# Nanobody substitutions against a Lysobacter DUF3247 family protein

Target, a DUF3247 family protein from Lysobacter: MTQLADRVHTDPAEIRRLSLLIERLPDEGLVDIVLVDGSRQVGVVATRPSLQTFLDAQGNEGANAVLRLEDIRGGDRVAYLWLDEILKVCPLQSDEREFVRPSARRKPTGN

Starting nanobody: EVQLVESGGGLVQAGGSLRLSCVASGITLSEHAIAWYRQPPGNERDWVATIRSGPPFPADSVKGRFTVSRDNAKNTLYLQMNSLEPEDTATYYCWDLLDSIWGQGTLVTVSS

Folding the sequences together gives this model.
Amino acid sequence: MTQLADRVHTDPAEIRRLSLLIERLPDEGLVDIVLVDGSRQVGVVATRPSLQTFLDAQGNEGANAVLRLEDIRGGDRVAYLWLDEILKVCPLQSDEREFVRPSARRKPTGN
Amino acid sequence: EVQLVESGGGLVQAGGSLRLSCVASGITLSEHAIAWYRQPPGNERDWVATIRSGPPFPADSVKGRFTVSRDNAKNTLYLQMNSLEPEDTATYYCWDLLDSIWGQGTLVTVSS
């Protein structure tokens, strides 16, 4: 059974990267996600995703996955993220949960 | 020491094309997530596109018009801008997203 995606991946190195991102996701817990646009998304992972086969608009088959993030404040809001749009997964600890704030303001400057 | 240096900006008429360059030192570009951002006059920076190990991710506003490519031998990232519009006027920056390193920028002005 094949699902549709905007992007699919067949490159073994990219598939391995996606698998490693999944391994960093908690089975249930808070994460801080860095996206390809540099933005951050903080949310609760309730169900760890798995890589699946999708078709793109041109009929090519390849791997991707969808991560479902729930609002940390317990609302009905849910975000769905394509795994290939994720650069980094940062699991948060329970003591960090007490100090979790909205994503840090984007800054152009670093060290 | 890590540096990113942008170049290739200038004045161009609407509908025209430019190619920007981002030369890196102190890092190997192909091993990092590098993005192009732009800051229109008097406005906040907007994300343009990101490249890492696979195909680039363009922002919706530039999809189909801008292309990101890389020359690993020169450790240089390129932004090919086609079908330029006055709204593309901005200072363009390349950034190492995870290390928060960015350059001085290069100005692109698109006249109508």

The site spans the target's helices (E14, R17, D84, E85), strands (V34, G38, L87, K88) and loops, including R7, V36, D37 and P108. Numbering is sequential along each chain, rather than by an antibody scheme.

All structures and outcomes here are computer predictions, untested by experiment. Each mutant is compared with the reference, the best design so far. Substitutions always belong to the binder.

## A33G and F57I

Problem: What happens with A33G in CDR1 and F57I in CDR2?

Solution: The mutant ranks far lower, with no reliable pose. In the reference, binder A33 touches target L87, and binder F57 lies against target R7, V36, D84 and E85. Both substitutions shrink a contacting side chain, so either could be responsible.

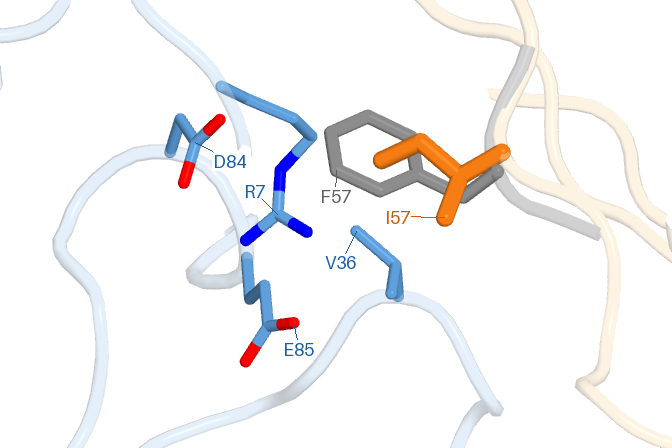
F57I overlaid on the reference pose near target R7, V36, D84 and E85, with the old side chain gray, the new orange and target residues blue. These views use one predicted model apiece and draw its polar contacts as dashes; the text goes by what most predictions agree on, which may be fewer bonds.

## L98F and S100N

Problem: How do L98F and S100N in CDR3 fare?

Solution: They rank lower, and the placement is uncertain. Binder L98 originally rests on target K88, while binder S100 only grazes the target's tail. A rigid ring may fit poorly at 98, but neither substitution is isolated.

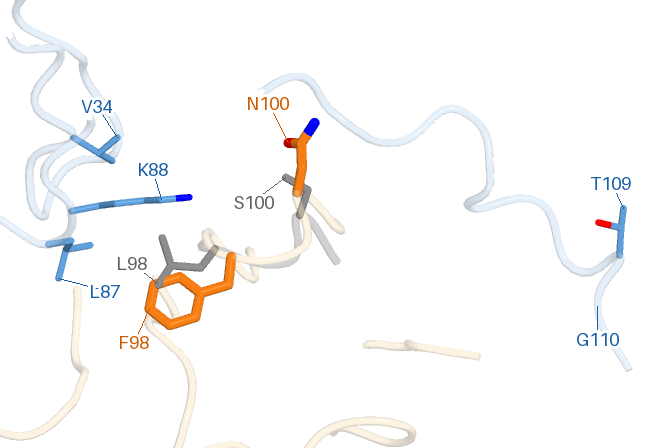
L98F and S100N with target V34, L87, K88, T109 and G110.

## F57R and L97I

Problem: What follows from F57R in CDR2 with L97I in CDR3?

Solution: The pair ranks much lower and yields no dependable pose. Arginine might suit target D84 and E85, but it replaces a packing ring and brings positive charge near target R7. L97I reshapes the side chain touching target L87.

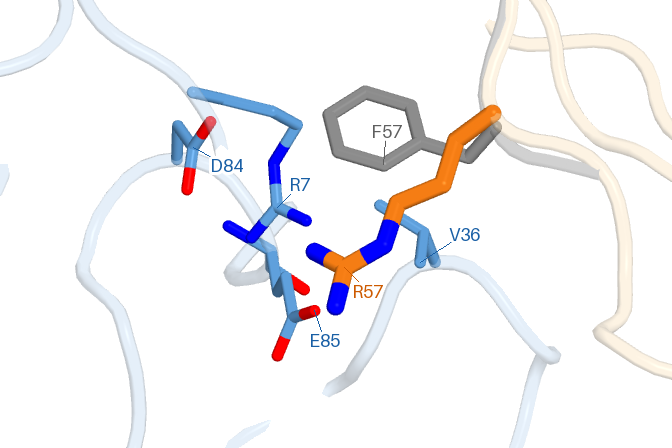
F57R overlaid on the reference pose near target R7, V36, D84 and E85.

## S53G and L97I

Problem: What if L97I accompanies S53G in CDR2?

Solution: This mutant ranks higher and becomes the reference. Binder 53 loses its hydrogen bond to target E14, while I97 keeps target L87 and adds G38. The pose shifts, and binder W95 trades target P108 for G38. Branched isoleucine may fit these strands better, though the credit cannot be divided. Its success here points to F57R as the previous mutant's likelier problem.

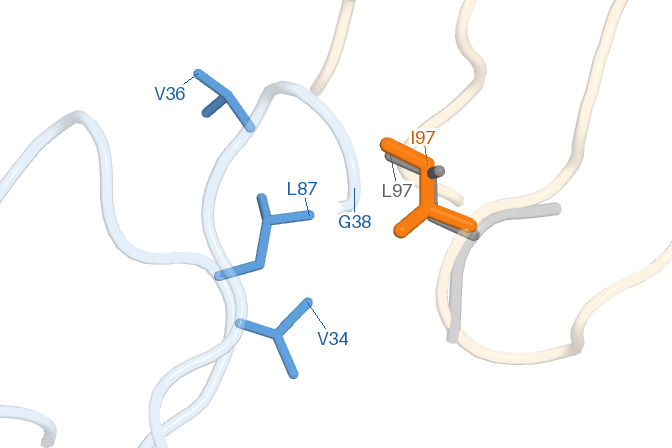
L97I with target V34, V36, G38 and L87.

## R52Y and I97S

Problem: How does R52Y in CDR2 combine with I97S?

Solution: The ranking falls far lower, without a trustworthy pose. Tyrosine cannot reproduce binder R52's salt bridge to target E14, and small, polar serine offers little hydrophobic cover for target G38 and L87. Both losses could matter.

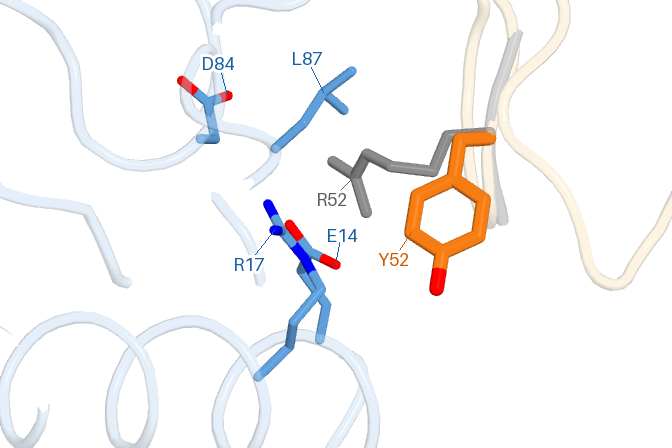
R52Y overlaid on the reference pose near target E14, R17, D84 and L87.

## F57R and I97G

Problem: Where does F57R rank alongside I97G?

Solution: Far lower, and no pose is predicted with confidence. The ring beside target V36 and the side chain covering target G38 and L87 disappear together, plausibly weakening both patches.

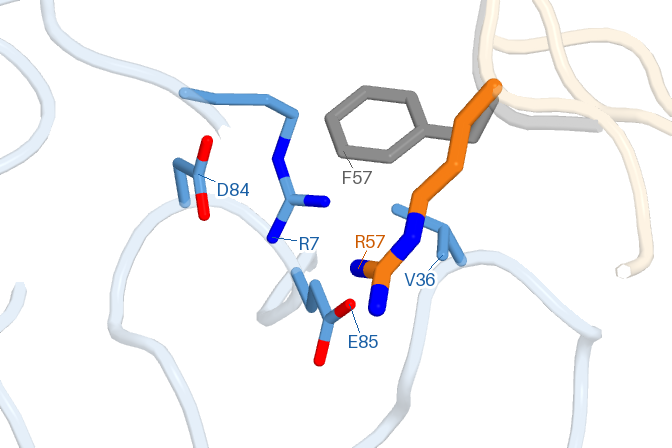
F57R overlaid on the reference pose beside target R7, V36, D84 and E85.

## F57Y and S100N

Problem: What do F57Y and S100N do together?

Solution: They rank higher, and both are carried forward. Binder Y57 retains phenylalanine's packing and adds hydrogen bonds to target D84's backbone and side chain, as the pose shifts. Binder 100 has no stable contact before or after, so the added hydroxyl is the likelier, though unisolated, cause.

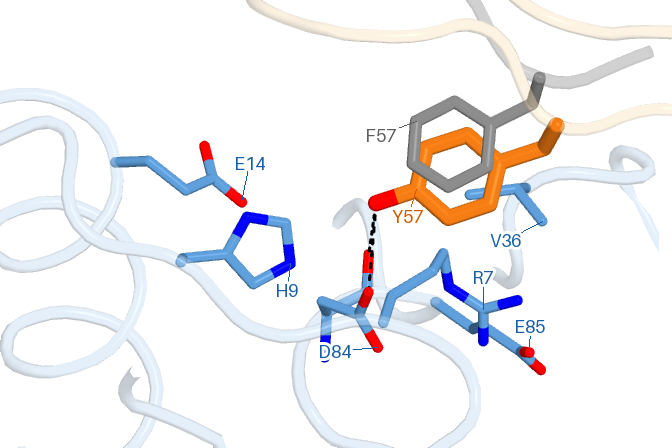
F57Y with target R7, H9, E14, V36, D84 and E85.

## L98N

Problem: What is the effect of L98N alone?

Solution: It ranks far lower, leaving the pose unresolved. In the reference, binder L98 nestles against target V34, L87 and K88. Shorter, polar asparagine probably suits this largely hydrocarbon surface poorly.

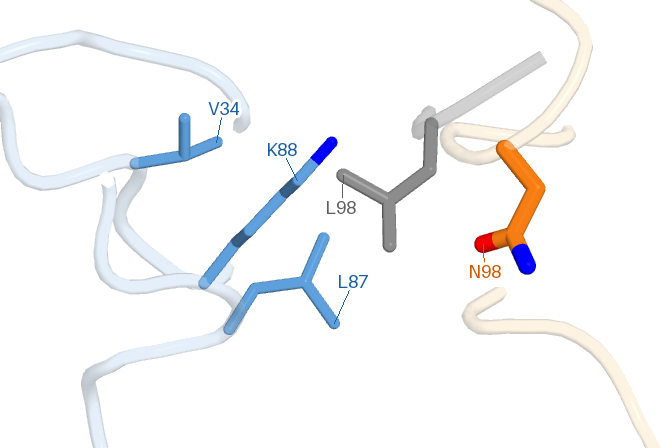
L98N with target V34, L87 and K88.

## R52K and Y57H

Problem: How does CDR2 respond to R52K and Y57H?

Solution: The mutant ranks much lower. In a shifted pose, binder K52 keeps target R17, adds packing on V36 and L87, and forms a salt bridge with E14. Binder H57, however, loses target R7, E85 and the hydrogen bonds to D84. The smaller ring is the more plausible cause.

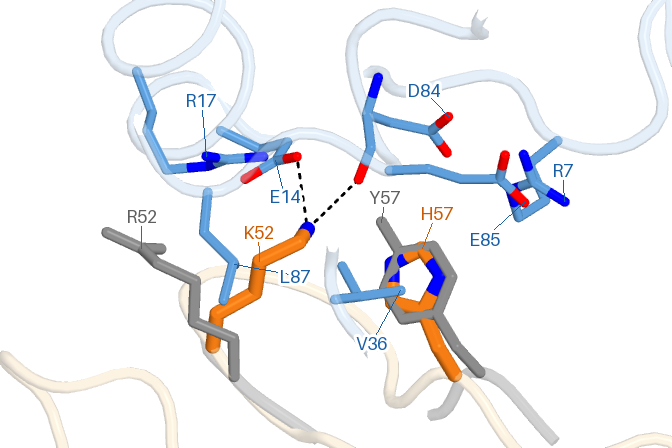
Y57H and R52K with target R7, E14, R17, V36, D84, E85 and L87.

## I97D

Problem: What does I97D do by itself?

Solution: It ranks far lower, with no credible placement. Putting aspartate against target G38 and L87 would replace hydrophobic packing with a partly buried charge, which is usually costly.

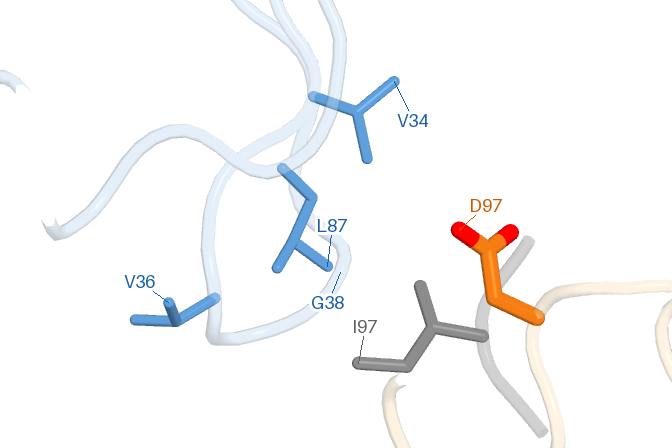
I97D overlaid on the reference pose near target V34, V36, G38 and L87.

## R52Y

Problem: How does R52Y fare without a partner?

Solution: It ranks lower. Tyrosine keeps target R17, adds L87 and removes a like-charge pairing. Yet the pose shifts: binder Y57 loses its bond to target D84's side chain, and binder L98 leaves target L87. The ring may be unsettling neighbouring contacts.

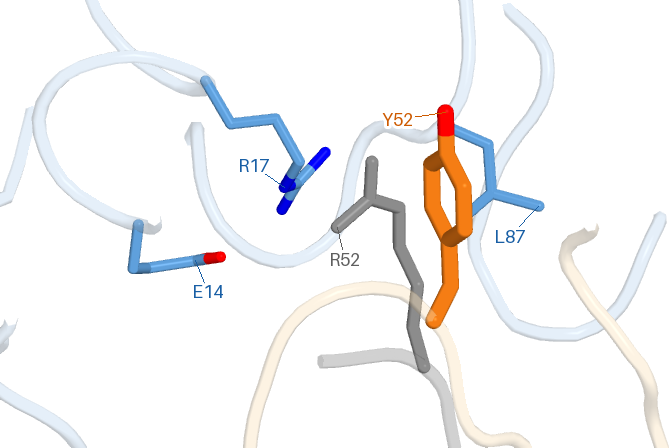
R52Y with target E14, R17 and L87.

## P55I

Problem: What comes of P55I in CDR2?

Solution: A higher ranking makes this the new reference. Proline has no lasting contact, whereas isoleucine leans on target E14, probably on its hydrocarbon portion. The pose shifts, bringing binder R52 onto target L87. This packing may outweigh several losses, including binder Y57's bond to target D84's side chain.

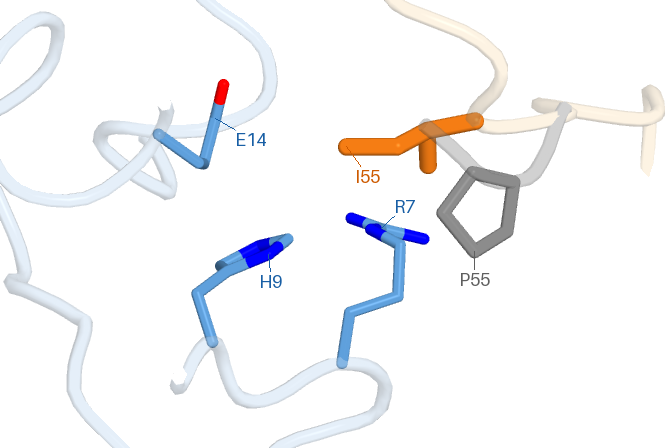
P55I with target R7, H9 and E14.

## I97Y and L98G

Problem: What happens when CDR3 takes I97Y and L98G?

Solution: The design ranks far lower. In an altered pose, binder Y97 keeps target L87 but exchanges G38 for V34. Binder G98 loses leucine's hold on target V34, L87 and K88. The larger ring apparently cannot compensate, and may itself fit poorly.

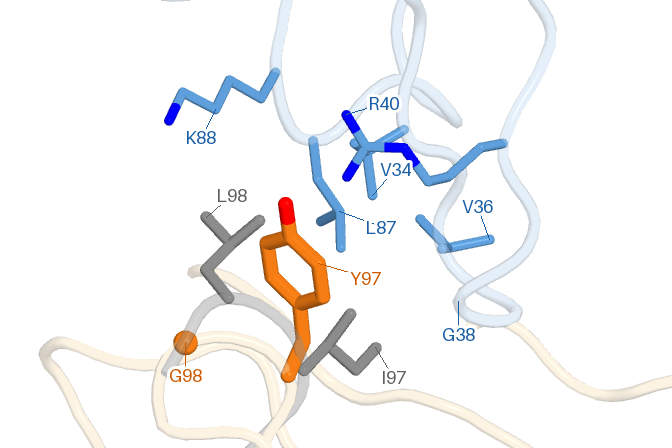
I97Y and L98G with target V34, V36, G38, R40, L87 and K88.

## R52I and I55Y

Problem: How do R52I and I55Y compare with the reference?

Solution: They rank lower. Binder I52 adds target V36 but forfeits the salt bridge to E14, while binder Y55 extends beyond target E14 to H9 and D11. Binder L98 also leaves target L87. Broader contact may not repay these losses.

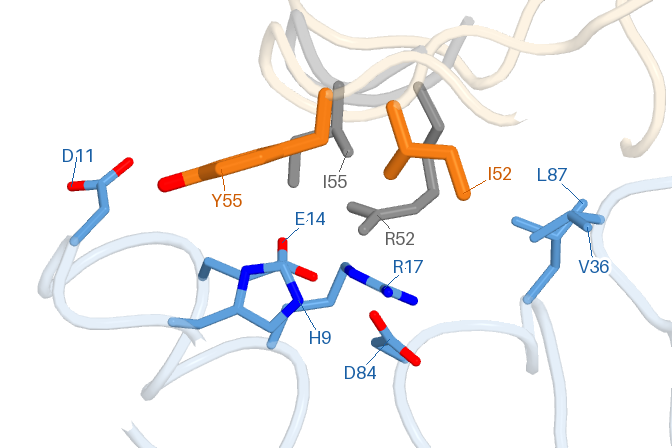
R52I and I55Y with target H9, D11, E14, R17, V36, D84 and L87.

## I97D with I55 present

Problem: How does I97D fare in the current reference?

Solution: Again it ranks far lower and lacks a reliable pose. Binder I97 still covers target G38 and L87 in the reference, so the same mismatch of charge and hydrophobic surface probably applies.

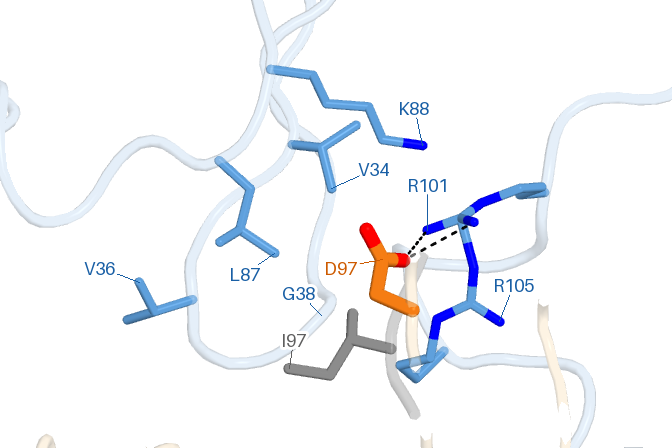
I97D with target V34, V36, G38, L87, K88, R101 and R105.

## G54T

Problem: What does G54T in CDR2 bring?

Solution: The ranking is about level, and the reference stays. Neither residue touches the target consistently, which may explain the tolerance. Binder R52 gains a hydrogen bond to target D84's backbone without evident benefit.

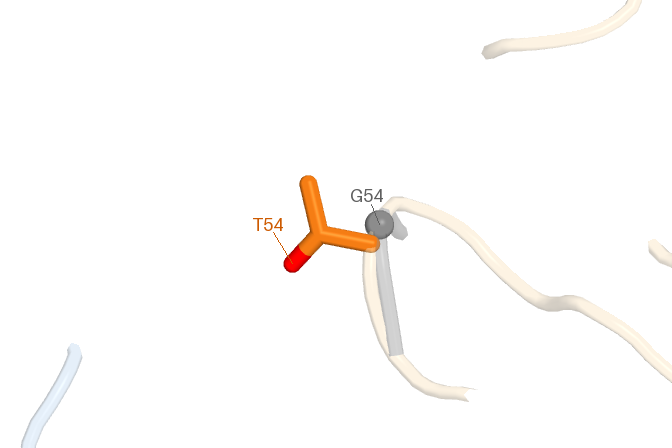
G54T, with no target residue near enough to draw.

## What this target wants from a binder

The best design carries S53G, P55I, F57Y, L97I and S100N. It ranks far higher than the start, with a confidently predicted interface.

Final nanobody: EVQLVESGGGLVQAGGSLRLSCVASGITLSEHAIAWYRQPPGNERDWVATIRGGIPYPADSVKGRFTVSRDNAKNTLYLQMNSLEPEDTATYYCWDILDNIWGQGTLVTVSS

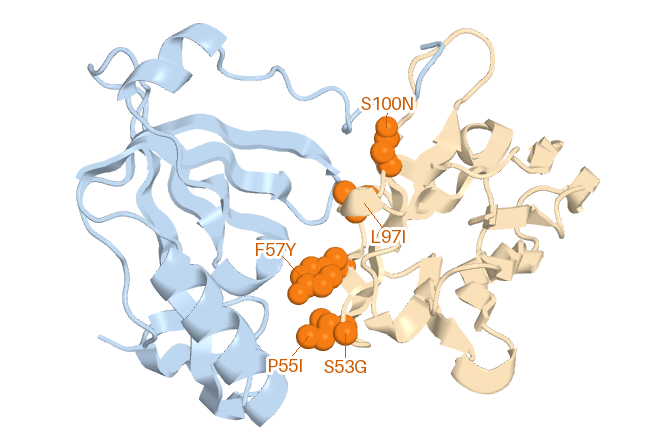
The final complex, target pale blue and binder pale orange, with side chains that differ from the start as orange spheres.

The predictions favor aliphatic side chains in CDR3: binder I97 over target G38 and L87, and binder L98 against target V34, L87 and K88. In CDR2, they favor tyrosine at 57, packing among target R7, V36, D84 and E85 and bonding to D84's backbone. They also favor isoleucine at 55 and arginine at 52, both meeting target E14, despite the arginine's closeness to target R17. Binder Y37 and T50, never varied, hydrogen-bond to the backbone of target D37 and V36, respectively.

The predictions argue against aspartate at binder 97, asparagine at 98 and tyrosine at 52. Less directly, since these changes come in pairs, they disfavor shrinking 97 or 98 and replacing the six-membered ring at 57.